The target was a C_GCAxxG_C_C family protein from Desulfovibrionaceae.

Target sequence: MSCAQALATTYADLVGLREEQAKALASGFGLGMGRKQTCGALTVALMLSGLAGKGDACASLMDAFEKEMGSTQCAFFVDQFGYSRCRDLLRFVSRQLNERAFG

Starting antibody Fv, with heavy (HC) and light (LC) chains each numbered sequentially: VH: QVQLVQSGAEVKKPGSSVKVSCKSSGGTLRKYFISWVRQAPGQGLDWMGGIIAANGMKAYAQKFQGRVTISADIFSNTAYMELNSLTSEDTAVYFCARIGHAYDNDDSHVWGQGTTVTVSS VL: QSALTQPPAVSGTPGQRVTISCSGSDSNDVFDWVNWYQQFPGTAPKLLIYSDNNRPSVVPDRFSGSKSGTSASLAISGLQSEDEAEYYCAAMDLRIEARVFGGGTQLTVL

The two are predicted to dock like this:
């Protein structure tokens, strides 16, 4: 299960998704949507924010992620760390979701 | 124009330590990975590790784990690499590089000029 | 120890296309995000290719990268005398989650 899928399933109940729906929706966002683009955990966080009615805060979430983590792009992390830092990215994103959408 | 300017050449005795600095001018280190690579005379490139300057997230190559400390100071816009317990096998040119992801502009991969470290008795 | 194997030398003549290979030590090696670097004597390396096949805009389009299975290649078309340099591949070795360099390839232009 990818970082994106782990995040989606964690919040599935809060946004009215079944676990299998959350996994399916997040399945395309691994490895920066297969193209090392926007980090999948971040993309899923934007989707979850939208389902929680907070979709208008996208830019501020992406700005906070870039400021704290250095880049929104998957390639920035996997080129230098492989997958060893996925948990750190998830921790940051979960904190942002709890503060912005679910807290 | 972004430049990475490294500290000057060093001659060290075995058992001592060296700390090489890498100062960025014309651009910030904040949103970049700062990589350290060395090259012994007549040999290939050898990755040592690096750091995300914004948050201090680090990686080290296994062969240097325990002997190398990499750090960055956003305030002074400078990265550092310290290598301890030097031996003659550590004689090399040490490079820093500022590395962004592939979708940045043309200056996302900038290298310092190199710092020669010579370890001899 | 090169986890990535490159031929030590390759040669060509102006106008030719040459390739430089980069491969893991066995068929089950897992490596990804291949970069290629050019290095002239006494200078720092220069990035030519990143993430297997992407080229920075300042790099001429006669340089290209590809990856197939456990092997990666740098291709140089329209070979020029200024291409004479040492070329390194580098990749993320996913078994140790660290970047590694190949041993380097000296390109000679005859």
């Amino acid at each position: 299960m990818s970082c994106a899928q782990a995040l989606a399933t964690t919040y599935a109940d809060l946004v009215g998704l079944r676990e299998e729906q959350a996994k399916a929706l997040a399945s395309g966002f691994g490895l920066g949507m297969g193209r090392k683009q926007t980090c999948g955990a971040l993309t899923v966080a934007l989707m979850l924010s939208g389902l929680a009615g907070k979709g208008d805060a996208c830019a501020s979430l992406m700005d906070a992620f870039e400021k704290e983590m250095g880049s929104t792009q998957c390639a920035f992390f996997v080129d230098q760390f492989g997958y060893s830092r996925c948990r750190d990215l998830l921790r940051f994103v979960s904190r942002q979701l709890n503060e912005r959408a679910f807290g | 124009q972004v430049q990475l300017v490294q500290s000057g050449a060093e001659v060290k005795k075995p058992g001592s330590s060296v700390k090489v600095s890498c100062k960025s001018s014309g651009g910030t280190l904040r949103k970049y990975f700062i990589s350290w690579v060395r090259q012994a005379p007549g040999q290939g490139l050898d990755w040592m590790g690096g750091i995300i300057a914004a948050n201090g997230m680090k990686a080290y190559a296994q062969k240097f784990q325990g002997r190398v400390t990499i750090s960055a100071d956003i305030f002074s816009n400078t990265a550092y690499m310290e290598l301890n317990s030097l031996t003659s096998e550590d004689t090399a040119v040490y490079f820093c590089a500022r590395i962004g992801h592939a979708y940045d502009n043309d200056d996302s991969h900038v290298w310092g000029q190199g710092t020669t470290v010579t370890v001899s008795s | 120890q090169s986890a990535l194997t490159q031929p030590p030398a390759v040669s060509g003549t102006p106008g030719q296309r040459v390739t430089i290979s980069c491969s893991g030590s066995d068929s089950n090696d897992v490596f990804d995000w291949v970069n290629w670097y050019q290095q002239f004597p006494g200078t720092a390396p220069k990035l030519l290719i990143y993430s297997d096949n992407n080229r920075p805009s300042v790099v001429p389009d006669r340089f290209s990268g590809s990856k197939s299975g456990t092997s990666a290649s740098l291709a140089i078309s329209g070979l020029q005398s200024e291409d004479e340099a040492e070329y390194y591949c580098a990749a993320m070795d996913l078994r140790i989650e660290a970047r590694v360099f190949g041993g380097g390839t000296q390109l000679t232009v005859l």

All structures and binding outcomes here are predictions, with no measurements behind them.

## Candidate 1

The edits were HC Lys31→Ser, HC His101→Asp and LC Met92→Leu. Lys31 had grazed target Gly70 and Phe76, His101 lay against target Gln73 and Phe76, and Met92 covered target Gln80, Phe81 and Gly82. The predicted consequence for binding was negligible, so the starting design remained the baseline. Asp101 gained a hydrogen bond to target Ser71 while Leu92 packed only loosely, changes that may have cancelled out.

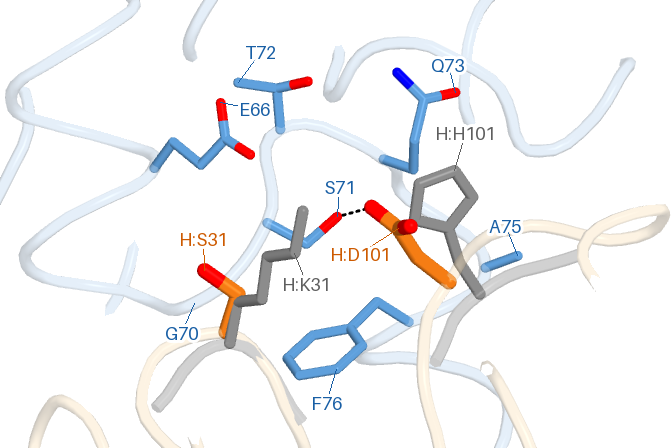
HC His101→Asp and Lys31→Ser near target Gly70, Ser71 and Phe76, with old side chains gray, new ones orange and target residues blue. Here and below, any dashes link polar atoms that lie close in one sampled model; the discussion ignores those that don't recur across predictions.

## Candidate 2

HC Asn55→Asp, Ala59→Leu and Ile99→Val came together. Asn55 had hydrogen-bonded to the target's Glu68 backbone, Ala59 sat against its Phe81, and Ile99 brushed its Phe76 and Gln80. With these edits, the modelled complex was far less stable. No reliable pose emerged, but Asp lacks Asn's hydrogen-bond donor, and Leu may have crowded Phe81.

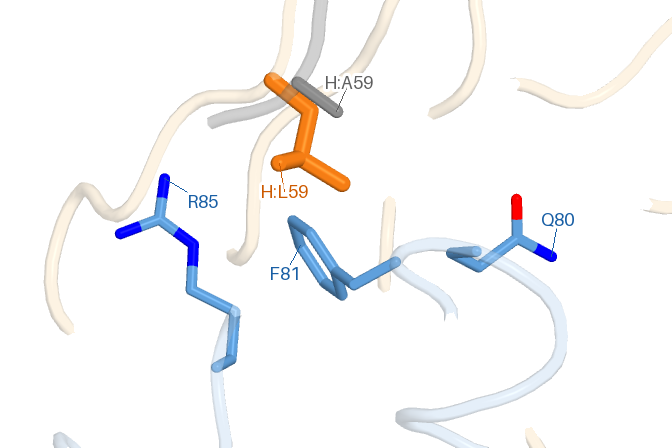
HC Ala59→Leu, overlaid on the baseline pose, near target Gln80, Phe81 and Arg85.

## Candidate 3

Next were HC Ala54→Gln, LC Trp33→Met and LC Ser51→Pro. Ala54 had skimmed target Lys67 and Glu68, Trp33 rested on target Lys36, Val78 and Asp79, and Ser51 grazed Lys36 and Asp79. This binder was predicted to bind more tightly and became the baseline.

Gln54 packed against target Glu68, and Met33 added target Ala75 to the tryptophan's contacts. Pro51 made no lasting contact, and HC Arg30 lost its hydrogen bond to the target's Lys67 backbone. Longer Gln or flexible Met may have fitted the helical surface better, but no edit was isolated.

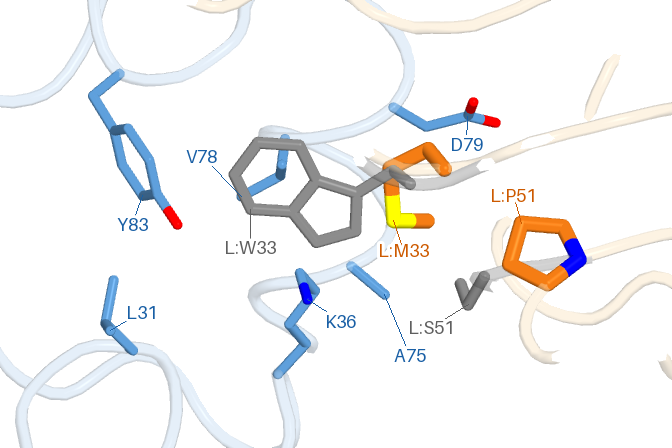
LC Trp33→Met and Ser51→Pro with target Lys36, Ala75, Val78 and Asp79.

## Candidate 4

This combined LC Asp32→Ser, Met92→Phe and Arg99→Lys. In the new baseline, Asp32 and Arg99 formed salt bridges with target Lys36 and Asp79 respectively, and Met92 covered target Gln80 through Gly82. The computed effect was a large loss of binding.

Ser32 offered Lys36 only a backbone hydrogen bond, Phe92 kept methionine's partners, and Lys99 kept the salt bridge but lost arginine's bond to the Asp79 backbone. LC Glu97 also lost its bonds to the target backbone. These losses probably outweighed new hydrogen bonds elsewhere.

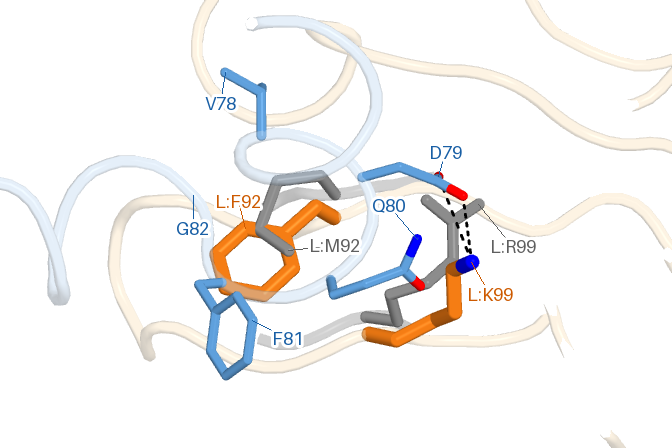
LC Met92→Phe and Arg99→Lys beside target Val78 through Gly82.

## Candidate 5

The HC received Tyr32→Phe, Ile52→Val and Tyr103→Trp. Tyr32 had brushed target Phe76, Ile52 nestled against target Phe76, Phe77 and Phe81, and Tyr103 hydrogen-bonded to target Asp79. The resulting complex was predicted to be less stable. Shorter Val52 no longer reached Phe77, and Trp103 touched Asp79 without the hydrogen bond. Either could have been responsible.

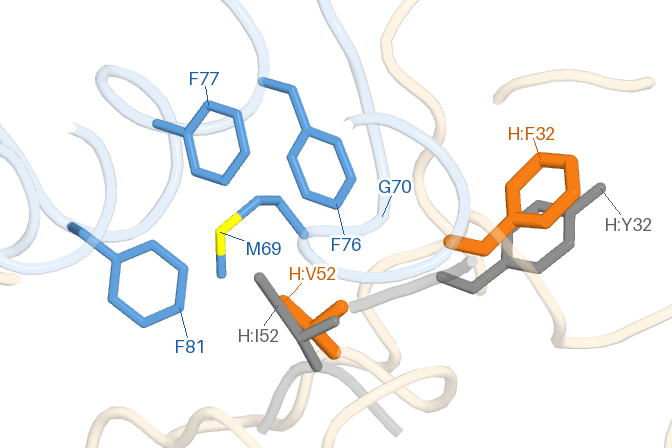
HC Ile52→Val and Tyr32→Phe with target Phe76, Phe77 and Phe81.

## Candidate 6

HC Tyr32→Thr accompanied LC Glu97→Asp and Arg99→Val. Tyr32 had grazed target Phe76, Glu97 hydrogen-bonded to the backbone of target Tyr83 and Ser84, and Arg99 paired with target Asp79. Predicted binding was far looser, with no dependable pose. Val cannot form a salt bridge, and Asp may have been too short to reach the backbone.

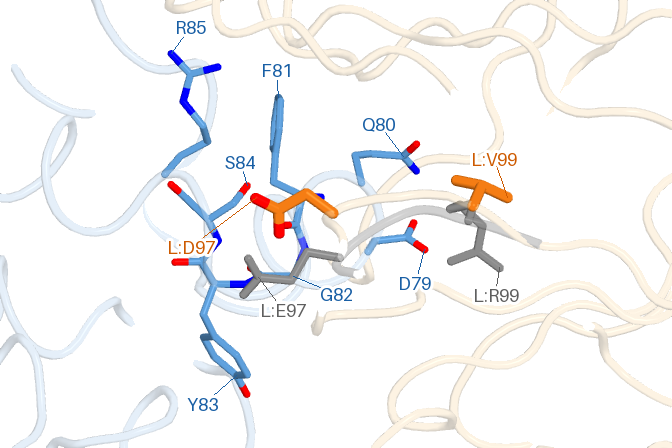
LC Glu97→Asp and Arg99→Val, overlaid on the baseline pose, near target Asp79, Tyr83 and Ser84.

## Candidate 7

LC Leu94→Phe changed a residue resting on target Tyr83. The consequence was a loss of predicted binding. Phe94 additionally reached target Val78 and Gly82, but HC Ile52 came away from target Phe77. The larger ring may have shifted the fit elsewhere.

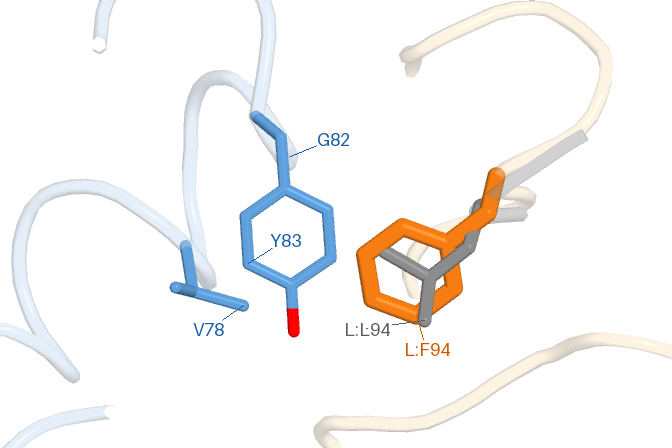
LC Leu94→Phe with target Val78, Gly82 and Tyr83.

## Candidate 8

The edits were HC Lys31→Arg, Phe33→Tyr and Ile52→Leu. Lys31 had touched target Gly70, Phe33 lay on target Phe76, Gln80 and Phe81, and Ile52 met the same phenylalanine cluster. The complex was expected to be much less stable. No trustworthy pose showed why, though an added hydroxyl or altered branching could have disturbed the hydrophobic packing.

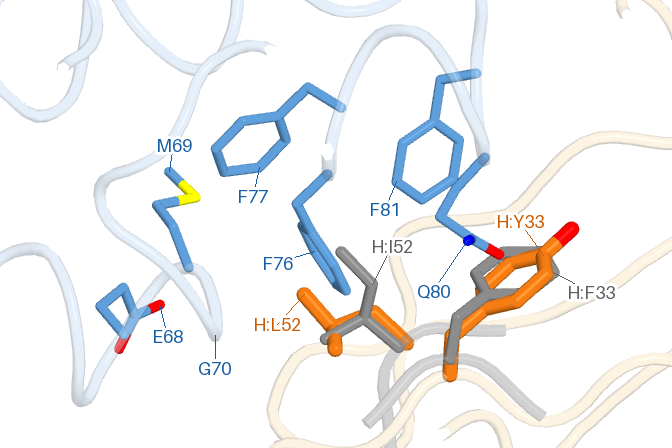
HC Ile52→Leu and Phe33→Tyr with target Phe76, Phe77 and Phe81.

## Candidate 9

LC Met92→Leu was tried alone, at the contact with target Gln80 through Gly82. Modelled binding was much looser, and the pose was uncertain. Branched Leu may fit poorly where flexible Met lay. Its tolerance in candidate 1, with LC Trp33 present and accompanying HC edits, suggests that context mattered.

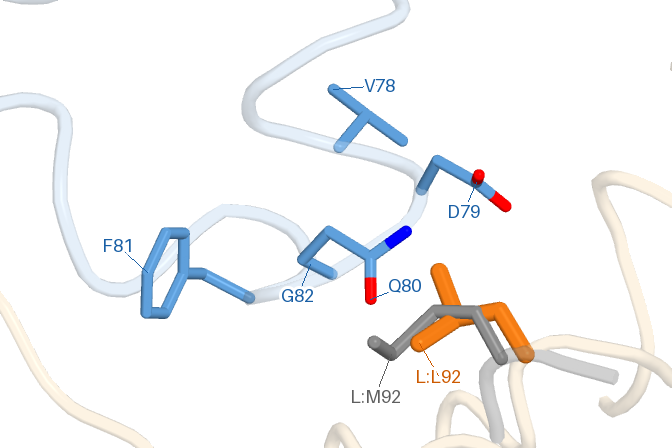
LC Met92→Leu beside target Val78 through Gly82.

## Candidate 10

LC Asp32→Glu, Met92→Leu and Glu97→Gln altered, respectively, the salt bridge to target Lys36, the packing around target Phe81, and the bonds to target Tyr83 and Ser84. The predicted effect on binding was a loss. Glu32 dropped the salt bridge despite keeping its charge, Leu92 shifted to target Val78 and Gly82, and Gln97 lost the Ser84 hydrogen bond. Each may have contributed.

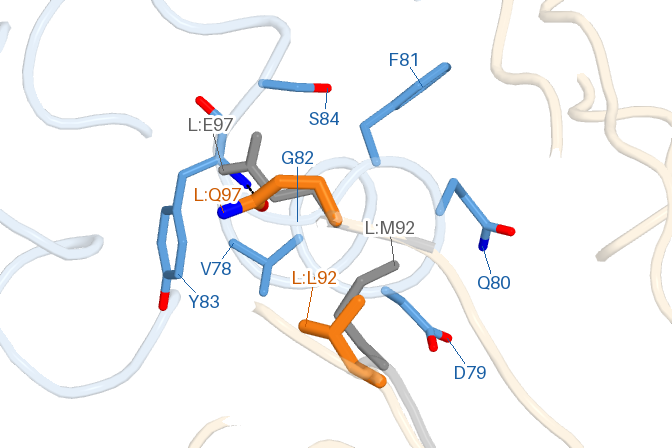
LC Glu97→Gln and Met92→Leu along target Val78 through Ser84.

## Candidate 11

HC Gln54→Asp replaced a side chain lying against target Glu68. With it, the computed complex was less stable. Asp54 merely brushed target Lys67, and was probably both too short and unfavorably charged for packing against a glutamate.

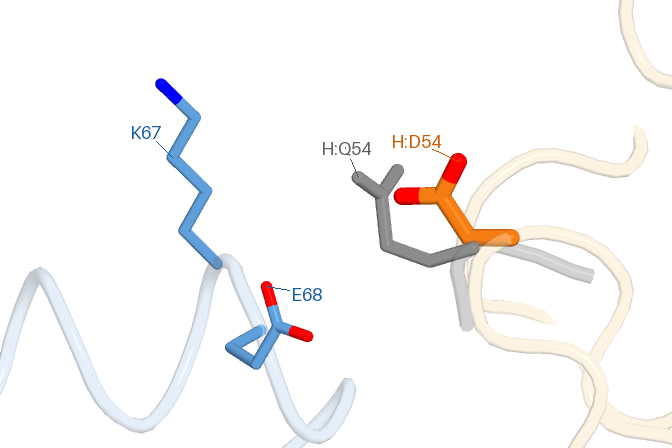
HC Gln54→Asp near target Lys67 and Glu68.

## Candidate 12

HC Lys58→Ser changed a residue whose backbone hydrogen-bonded to target Arg85. Predicted binding was tighter, and this became the baseline. The backbone bond survived, while HC Lys31 traded its contact with target Gly70 for a salt bridge to target Glu66. Removing a positive charge near Arg85 may also have eased repulsion.

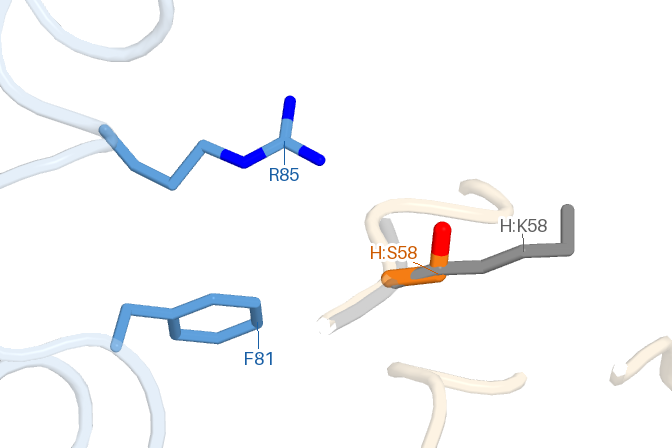
HC Lys58→Ser near target Phe81 and Arg85.

## Candidate 13

LC Met92→Leu was applied to the updated baseline, where Met still covered target Gln80 through Gly82. The result was a large predicted loss of binding. Leu92 met target Val78 and Gly82 but left Gln80 and Phe81, suggesting that methionine's reach mattered in this background.

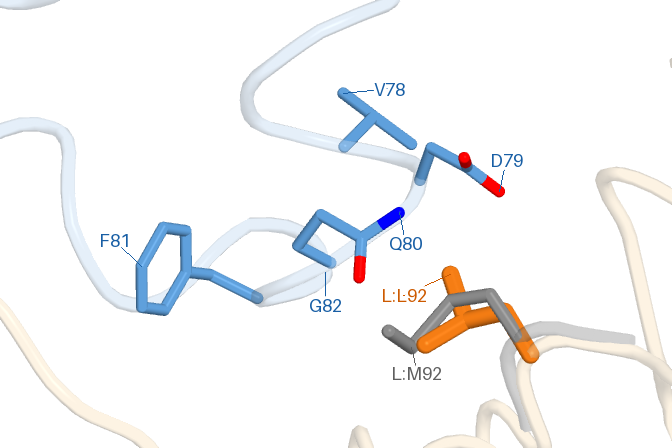
LC Met92→Leu with target Val78, Gln80, Phe81 and Gly82.

## Candidate 14

HC Gln54→Phe put a ring at the contact with target Glu68. The modelled complex became far less stable. Phe54 touched target Lys67, Glu68 and Gly70, so lost contacts did not explain this. Possibly this charged patch suited a neutral, polar side chain better.

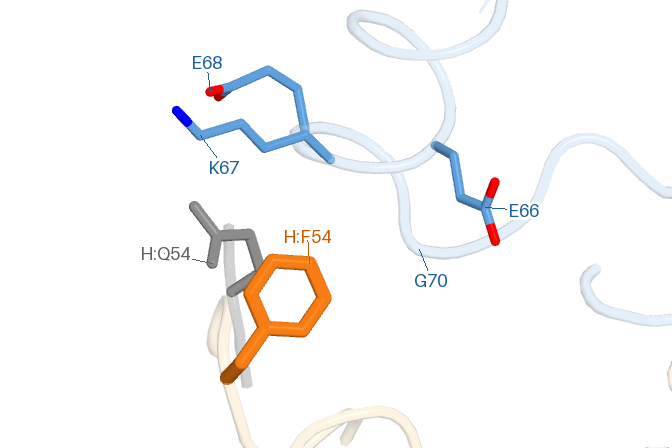
HC Gln54→Phe near target Lys67, Glu68 and Gly70.

## Candidate 15

HC Lys31→Ser and His101→Asp joined LC Arg99→Lys. Lys31 had paired with target Glu66, His101 lay on target Ser71 and Phe76, and Arg99 held target Asp79. Predicted binding was about the same, and the baseline stayed.

Ser31 hydrogen-bonded to the target's Lys67 backbone, Asp101 bonded to Ser71, and Lys99 preserved arginine's interactions. The new bonds may have been offset by losing the Glu66 salt bridge and placing Asp101 near that glutamate.

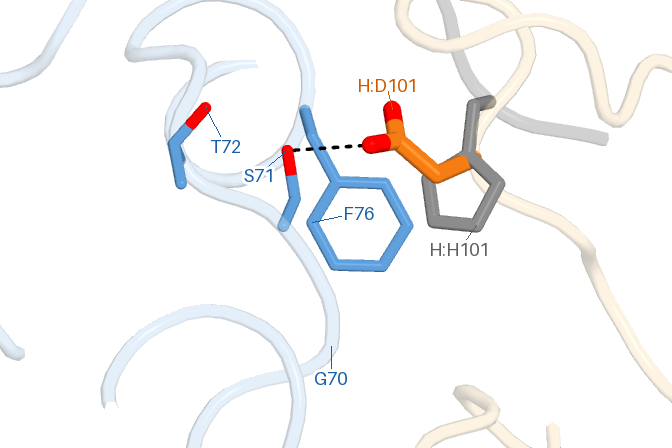
HC His101→Asp near target Ser71 and Phe76.

## Candidate 16

LC Leu94→Phe revisited the contact with target Tyr83. The computed consequence was a loss of binding. Phe94 again added target Val78 and Gly82, but HC Lys31 lost its salt bridge and LC Glu97 its bond to target Ser84. Extra bulk here apparently cost contacts elsewhere.

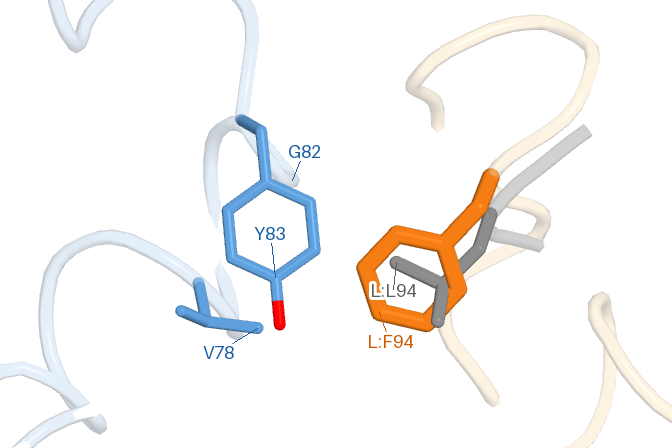
LC Leu94→Phe beside target Val78, Gly82 and Tyr83.

## Final design and lessons

The best design was candidate 12, carrying HC Ala54→Gln and Lys58→Ser with LC Trp33→Met and Ser51→Pro. It was predicted to bind far better than the start, with moderate confidence in the modelled interface.

Final sequence: VH: QVQLVQSGAEVKKPGSSVKVSCKSSGGTLRKYFISWVRQAPGQGLDWMGGIIAQNGMSAYAQKFQGRVTISADIFSNTAYMELNSLTSEDTAVYFCARIGHAYDNDDSHVWGQGTTVTVSS VL: QSALTQPPAVSGTPGQRVTISCSGSDSNDVFDMVNWYQQFPGTAPKLLIYPDNNRPSVVPDRFSGSKSGTSASLAISGLQSEDEAEYYCAAMDLRIEARVFGGGTQLTVL

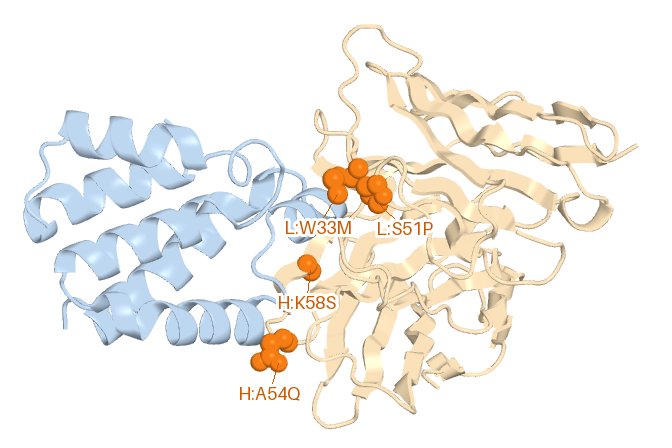
The final complex, with the target pale blue, the binder pale orange and the changed side chains as orange spheres.

The predictions favored close hydrophobic packing around target Phe76 and Phe81, supplied by HC Phe33, Ile52, Met57 and Ala59. Alongside these, they favored flexible methionines at LC 33 and 92, and LC Leu94 against target Tyr83.

Around that core, the preferred design had neutral amides at HC 54 and 55 beside target Glu68, and small, uncharged HC Ser58 near target Arg85. LC Asp32 and Arg99 paired with target Lys36 and Asp79, and LC Glu97 bonded to the target backbone, although these LC positions were only edited in combinations.

The predictions argued against Asp or Phe at HC 54, Phe at LC 94 and, in the improved backgrounds, Leu at LC 92. At HC 54 and LC 94, a larger ring touched more of the target yet lowered predicted binding.